Designing a Small Binder for a Bacterial Ferritin-Like Diiron Protein

The target, a ferritin-like diiron domain-containing protein: MDTQAVIRVLNRGLSIEYAGIIQFLQDVALVQGPHRHLHADFFRQRSEASWRHAQKVAQWIVLLNGLPTVEPAPIKQSADLTEMFRQGLELEREAHKTYLEALPLVGDDAALRLFVEEMIQDERLDIETFEKLLGQKTIMVAAKEVKLKPA

The starting binder, 74 residues long: RRRELFRRMIEALRNGEGDHSEFFQLVDRAARRGNPLAERLWDVLLDQLEVSEDPDEEAFYDEFEARADAVFDS

This is the structural model for those sequences.
Amino acid sequence: MDTQAVIRVLNRGLSIEYAGIIQFLQDVALVQGPHRHLHADFFRQRSEASWRHAQKVAQWIVLLNGLPTVEPAPIKQSADLTEMFRQGLELEREAHKTYLEALPLVGDDAALRLFVEEMIQDERLDIETFEKLLGQKTIMVAAKEVKLKPA
Amino acid sequence: RRRELFRRMIEALRNGEGDHSEFFQLVDRAARRGNPLAERLWDVLLDQLEVSEDPDEEAFYDEFEARADAVFDS
Repeated sequence: MDTQAVIRVLNRGLSIEYAGIIQFLQDVALVQGPHRHLHADFFRQRSEASWRHAQKVAQWIVLLNGLPTVEPAPIKQSADLTEMFRQGLELEREAHKTYLEALPLVGDDAALRLFVEEMIQDERLDIETFEKLLGQKTIMVAAKEVKLKPA
Repeated sequence: RRRELFRRMIEALRNGEGDHSEFFQLVDRAARRGNPLAERLWDVLLDQLEVSEDPDEEAFYDEFEARADAVFDS
């Protein structure tokens, strides 16, 4: 196992998780609209999920004798809910890509492999979450056009 | 059982008690672990999060509970 390569990729993942903590937390403050409190609680849940991921990734970096980064990846801001969802989707996609890059590097360490696979699965599910939030507008449009395609 | 826990948490949130973020996290984690009820509840939650044009917050929660009840009945 190239331990330094693993530490480098995990630190890139950690920087993305730190960005998620902050990006979703400021989304809590910025979100507006008739259901802003429900959306704010959703974004808080996403910030807390990134926090839990960051804790686990940092612990693994230390177990590998690496130093966890303190530098977050770039953070984006918007006051528009749809754009907040798009920014969240992009962040989860970057995390998913990063943990996929870690997977071939873990060698024979079964526990580390299991951890990386868990992160990959979580990030894929996070991507699907944001895709559903963005794609539900298409379902609403289709329902308005139901006269063209009756069930 | 998990079904009754989720029902009690939904009722608490509707009555202004509890924390939506905590409920979202519990459902999310249970769904990721393969709990079929939690998977269906998570889908209901995401659908409700997209329906942002409802001007009445209580009507929004009534719709959520009705759809969650349909999940419990199946």

The site is mostly helical. On the target it includes a stretch from Pro34 to Arg52, a patch around Leu81, and a stretch from Asp122 to Leu133. All structures and binding effects here come from computation rather than measurement. Each design makes one swap in the incumbent, the best binder so far, and is compared with it.

Problem. Leu46, on the binder's third helix, packs against target Thr129, Lys132 and Leu133. Is any binding penalty predicted from L46A?

Solution. Yes, a large one. The variant has no reliable bound arrangement, probably because alanine is too short to cover this patch.

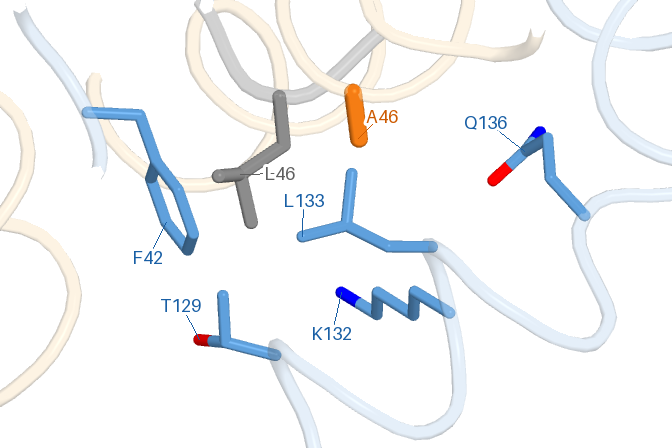
L46A near target Thr129, Lys132 and Leu133, with the old side chain gray, the new one orange and target residues blue. Each close-up shows one of several predicted models, with close polar atoms joined by dashes; some don't hold up in repeat predictions, and the text doesn't count them.

Problem. The binder's loop residue Asp19 forms a salt bridge with target Arg44 but lies near the like-charged Asp41. Is D19S expected to let the binder engage the target more strongly?

Solution. No, less strongly, by prediction, and its placement becomes uncertain. The salt bridge seems worth more than relief from the repulsion.

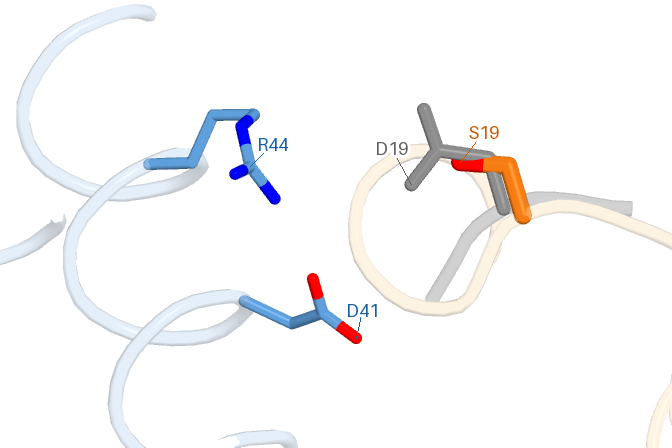
D19S beside target Asp41 and Arg44.

Problem. Arg32, on the binder's second helix, forms salt bridges with target Asp122 and Asp126, hydrogen-bonds to the Asp122 backbone and rests on Leu125, close to the like-charged Arg46. Is the R32D variant predicted to bind weaker than the incumbent, or stronger?

Solution. Much weaker, the prediction says. No convincing complex emerges. Aspartate might suit target Arg46, but the two acids presumably repel it.

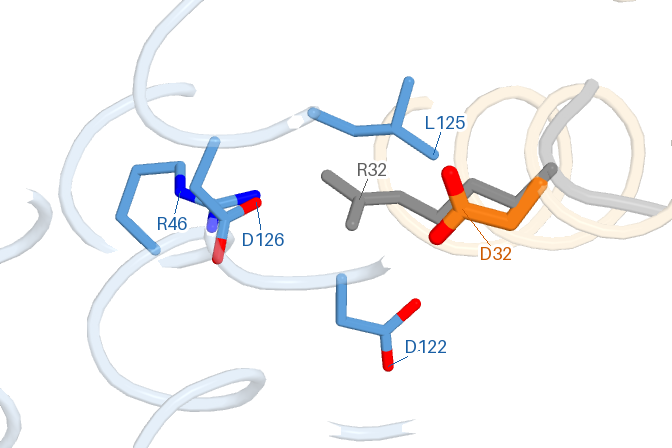
R32D laid onto the earlier design's pose, with target Arg46, Asp122, Leu125 and Asp126.

Problem. Gln25, on the binder's second helix, hydrogen-bonds to target Gln45 and Arg52 and leans on the latter. Identify the impact of Q25S on predicted binding strength.

Solution. Computed strength is essentially unaffected, and the incumbent stays. Ser25 only grazes target Gln45, Glu48 and Arg52, so the glutamine's bonds appear dispensable, perhaps because water serves these polar groups equally well.

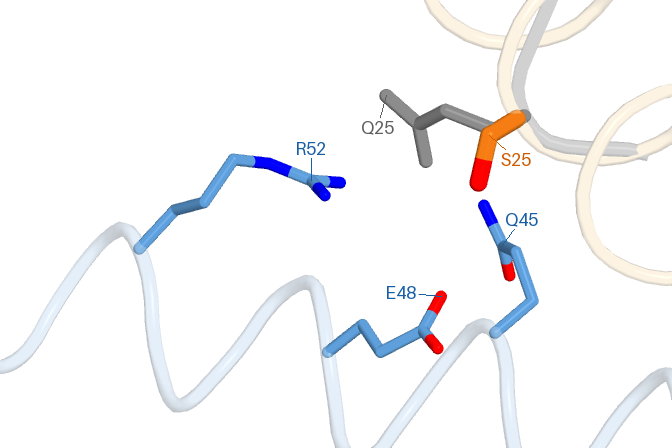
Q25S with target Gln45, Glu48 and Arg52.

Problem. Binder Arg32 pairs with target Asp122 and Asp126 and lies on Leu125. Is R32K likely to be harmful to binding?

Solution. No, it is predicted to be highly beneficial, and this design becomes the incumbent. Lys32 keeps the salt bridge to target Asp126 and packs on Asp122 and Leu125, still near Arg46. Elsewhere, binder Leu13 reaches target Leu38, while binder His20 trades its packing for a backbone hydrogen bond to target Asp41. Lysine may keep the useful charge while letting the binder settle better, though the contacts do not fully explain so large a gain.

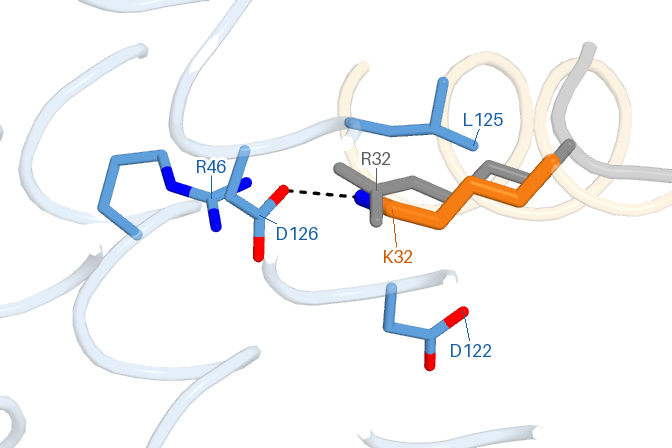
R32K among target Arg46, Asp122, Leu125 and Asp126.

Problem. Ser21, on the binder's second helix, sits against target Arg44 and Gln45 and hydrogen-bonds to Glu48. What's S21L likely to do to binding?

Solution. It is expected to diminish it sharply. The binder finds no dependable position. Leucine cannot make that hydrogen bond and probably crowds a tight, polar spot.

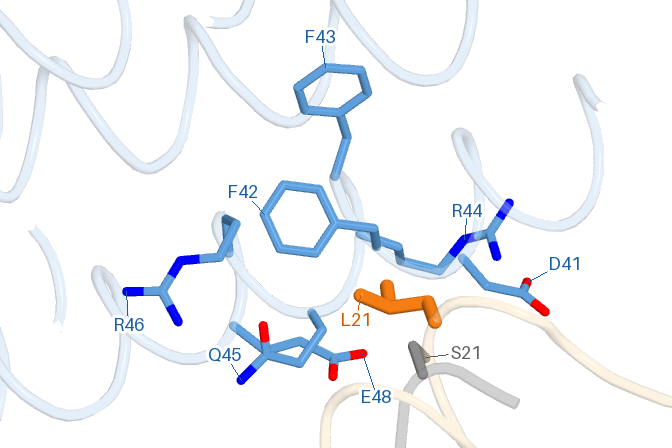
S21L laid onto the earlier design's pose, with target Asp41, Arg44, Gln45 and Glu48.

Problem. Phe24, on the binder's second helix, nestles among target Leu38, Asp41, Phe42 and Gln45. Should we expect any binding penalty from F24Y?

Solution. Yes, a heavy predicted penalty. Tyr24 retains the other packing but now meets target Leu38 through a backbone hydrogen bond. Binder Leu13 loses target Leu38, and binder Ser21 loses its bond to target Glu48. Accommodating the hydroxyl seems to disturb a close fit, at a cost the new bond does not repay.

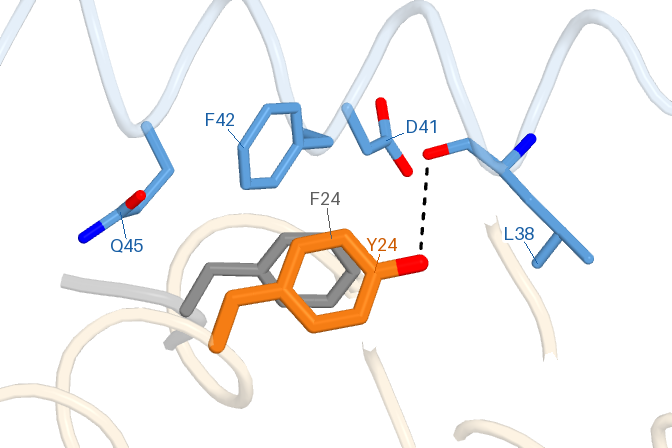
F24Y among target Leu38, Asp41, Phe42 and Gln45.

Problem. The binder's loop residue His20 hydrogen-bonds to target Asp41 through both backbone and side chain. Will H20R let the modelled binder engage the target more strongly?

Solution. No, the predicted engagement is weaker. Arg20 forms a salt bridge with target Asp41 and packs on it and Leu38, but the original hydrogen bonds go, as does binder Leu13's contact with target Leu38. The compact histidine may simply fit better than a long, flexible cation.

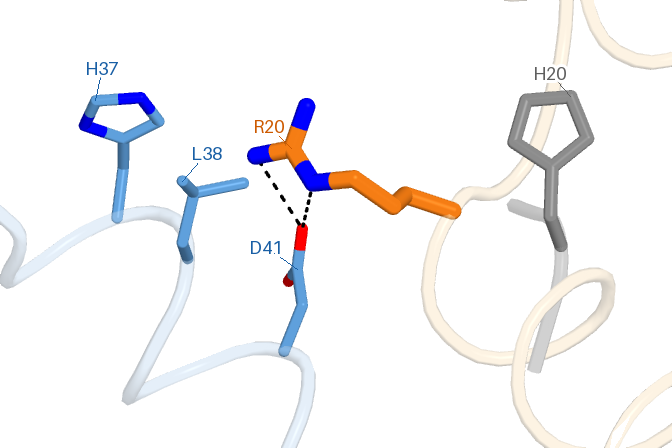
H20R with the old binder laid onto the new pose, showing target His37, Leu38 and Asp41.

Problem. Binder Ser21 bonds to target Glu48 while touching Arg44 and Gln45. Would the S21N variant be expected to bind weaker than the incumbent, or stronger?

Solution. Far weaker, as modelled, with no trustworthy docking. Asparagine can hydrogen-bond yet fares badly, as leucine does, suggesting that size is the constraint.

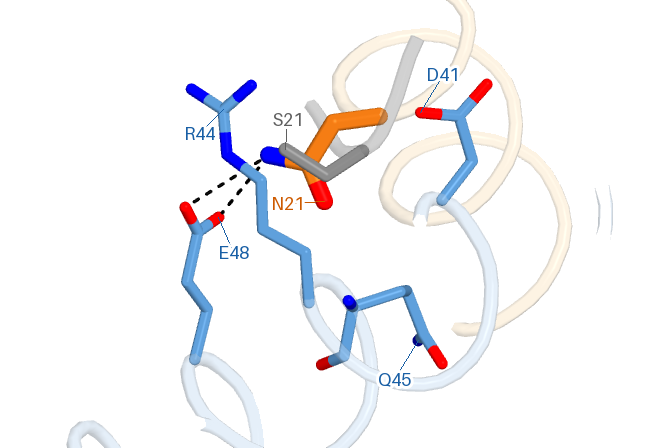
S21N beside target Asp41, Arg44, Gln45 and Glu48.

Problem. Phe60, on the binder's fourth helix, lies against target His35 and Leu38. Identify the impact of F60D on computed binding strength.

Solution. Predicted strength decreases. Asp60 makes no lasting contact. Binder Gln48 picks up target Leu38, but binder Phe64 lets go of it, and binder Asp54 loses its backbone bond to target His35. A small, charged group is presumably poor cover for a leucine.

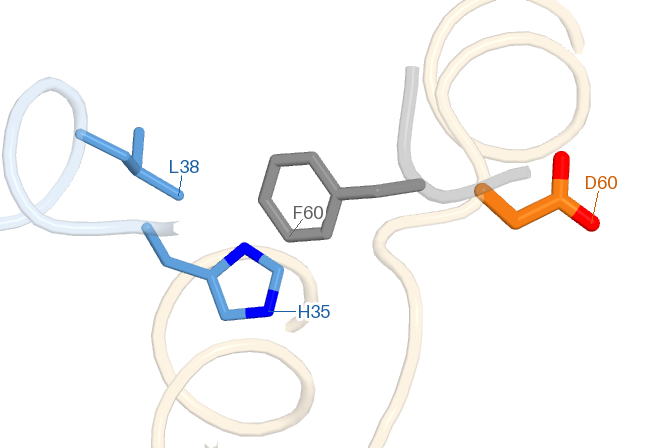
F60D near target His35 and Leu38.

Problem. Arg7, on the binder's first helix, has no consistent contact with the target. Is R7Q likely to be harmful to binding?

Solution. No, it is predicted to be neutral, and the incumbent stands. Gln7 also stays clear of the target, so this charge appears to matter little.

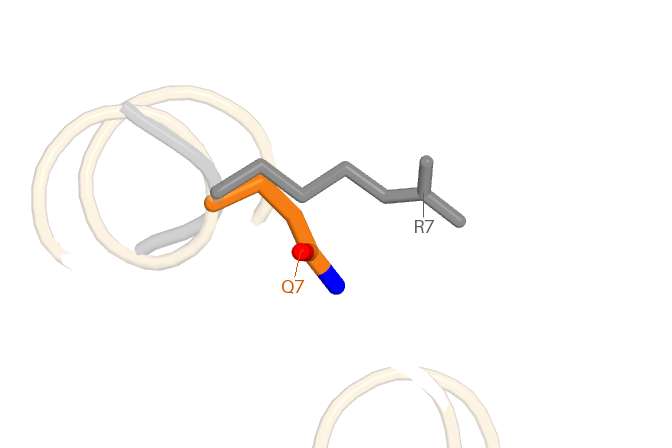
R7Q with the old binder laid onto the new pose and no target residue close enough to draw.

Problem. Binder Lys32 packs on target Asp122 and Leu125 and pairs with Asp126. What's K32W likely to do to binding?

Solution. Diminish it greatly, by prediction. Trp32 rests on target Gln121 and Leu125 without a salt bridge, and binder Trp42 loses its packing on target Phe42. Together with the aspartate result, this suggests that position 32 needs positive charge, for which bulk is no substitute.

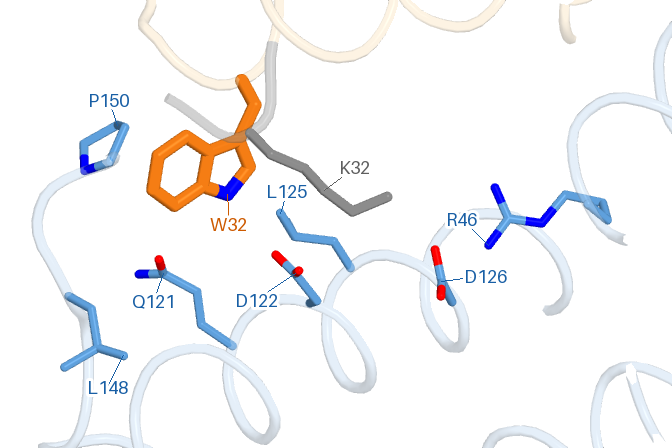
K32W with target Arg46, Gln121, Asp122, Leu125 and Asp126.

Problem. The binder's loop residue Ser52 only brushes target Pro34, His35, His39 and Leu81. Any predicted binding penalty from S52T?

Solution. None, and no bonus either, so serine stays. Thr52 packs on target Leu81, but an extra methyl group at the rim probably buries too little to matter.

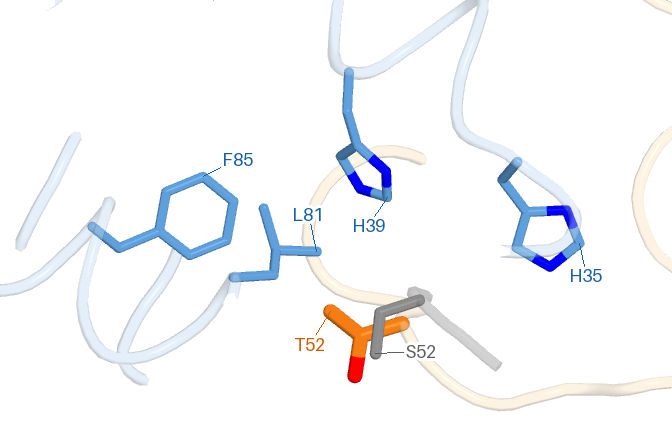
S52T near target His35, His39, Leu81 and Phe85.

Problem. Leu49, on the binder's third helix, packs among target Leu38, His39, Phe42 and Leu133, and its backbone hydrogen-bonds to His39. Is L49Y expected to let the binder engage the target more strongly?

Solution. No, much less strongly, according to the prediction. The complex is no longer well defined. Tyrosine is probably too long and rigid for this largely nonpolar hollow.

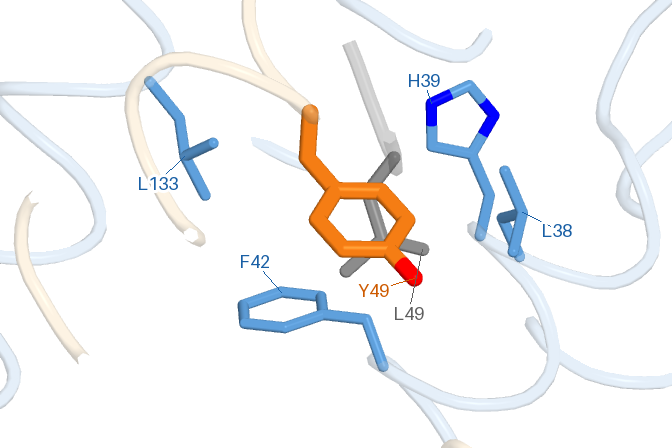
L49Y among target Leu38, His39, Phe42 and Leu133.

Problem. Take the same binder Leu49, seated between target Leu38, His39, Phe42 and Leu133. Is the L49A variant predicted to bind weaker than the incumbent, or stronger?

Solution. Much weaker, as computed. The binder shifts, Ala49 makes only a backbone hydrogen bond to target His35, and binder Asp47 loses its salt bridge to target Lys132. With both a larger and a smaller residue losing, the hollow appears matched to leucine's size.

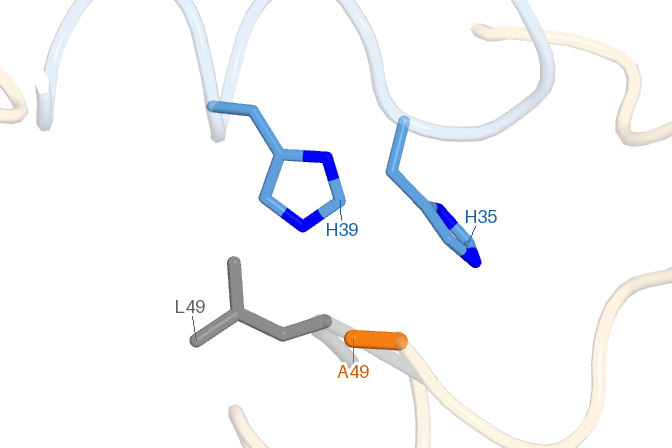
L49A with the old binder laid onto the new pose, showing target His35 and His39.

Problem. The binder's loop residue Glu50 rests on target Leu133. Identify the impact of E50K on predicted binding strength.

Solution. Modelled strength increases, and this design becomes the incumbent. Lys50 still rests on target Leu133, and binder Val51 gains target Leu81. Several contacts lapse, including binder Asp47's salt bridge to target Lys132. The loop may sit better, but the new charge has no evident partner, and the contacts leave the gain largely unexplained.

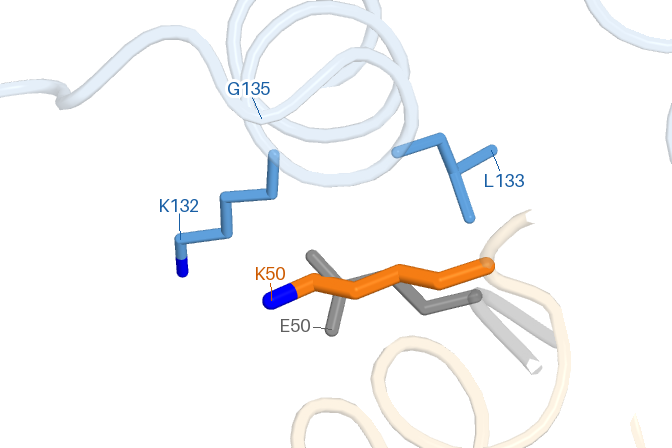
E50K near target Lys132, Leu133 and Gly135.

Problem. Asp56, in the loop before the binder's fourth helix, makes no persistent target contact. Is D56S likely to be harmful to binding?

Solution. Yes, it is predicted to be very harmful. Ser56 just skims target His35, while distant binder Leu13 loses target His37 and Leu38. Local contacts cannot explain the drop; the aspartate may help hold the binder's own shape.

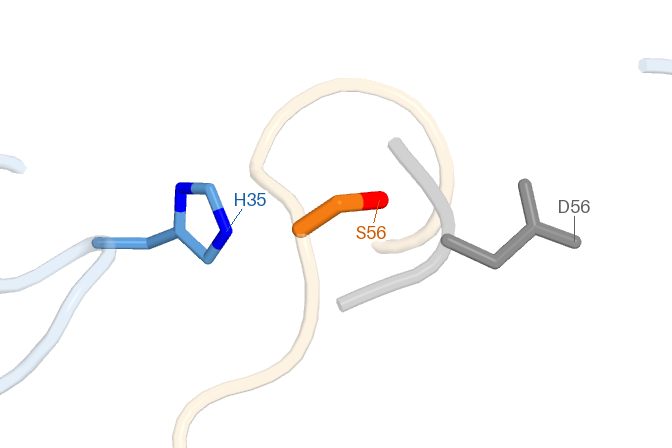
D56S with the old binder laid onto the new pose, showing target His35.

The best design overall carries R32K and E50K. It has a confidently modelled interface and is predicted to bind far better than the starting binder.

Its sequence: RRRELFRRMIEALRNGEGDHSEFFQLVDRAAKRGNPLAERLWDVLLDQLKVSEDPDEEAFYDEFEARADAVFDS

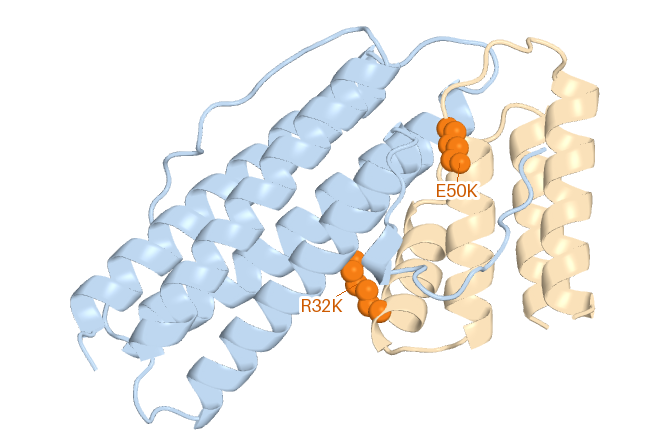
The final complex, with the target pale blue, the binder pale orange and side chains that differ from the start as orange spheres.

What does this target want? The predictions favor closely fitted nonpolar side chains over its Leu38, Phe42 and Leu133 surface: phenylalanine at binder positions 24 and 60, and leucine at 46 and 49. Around these they favor an acid at binder position 19 for target Arg44, histidine at 20 for target Asp41, a small serine at 21 for target Glu48, and a positive charge at 32 for target Asp126, with lysine ahead of arginine. For less clear reasons, they also prefer lysine at 50 and aspartate at 56.

Binder positions 7, 25 and 52 tolerate the swaps tried. The predictions argue against enlarging 21, adding a hydroxyl at 24, shrinking 46, resizing 49, putting an acid at 60 or giving up the positive charge at 32. They also caution that a new hydrogen bond or salt bridge need not pay when the surrounding fit changes.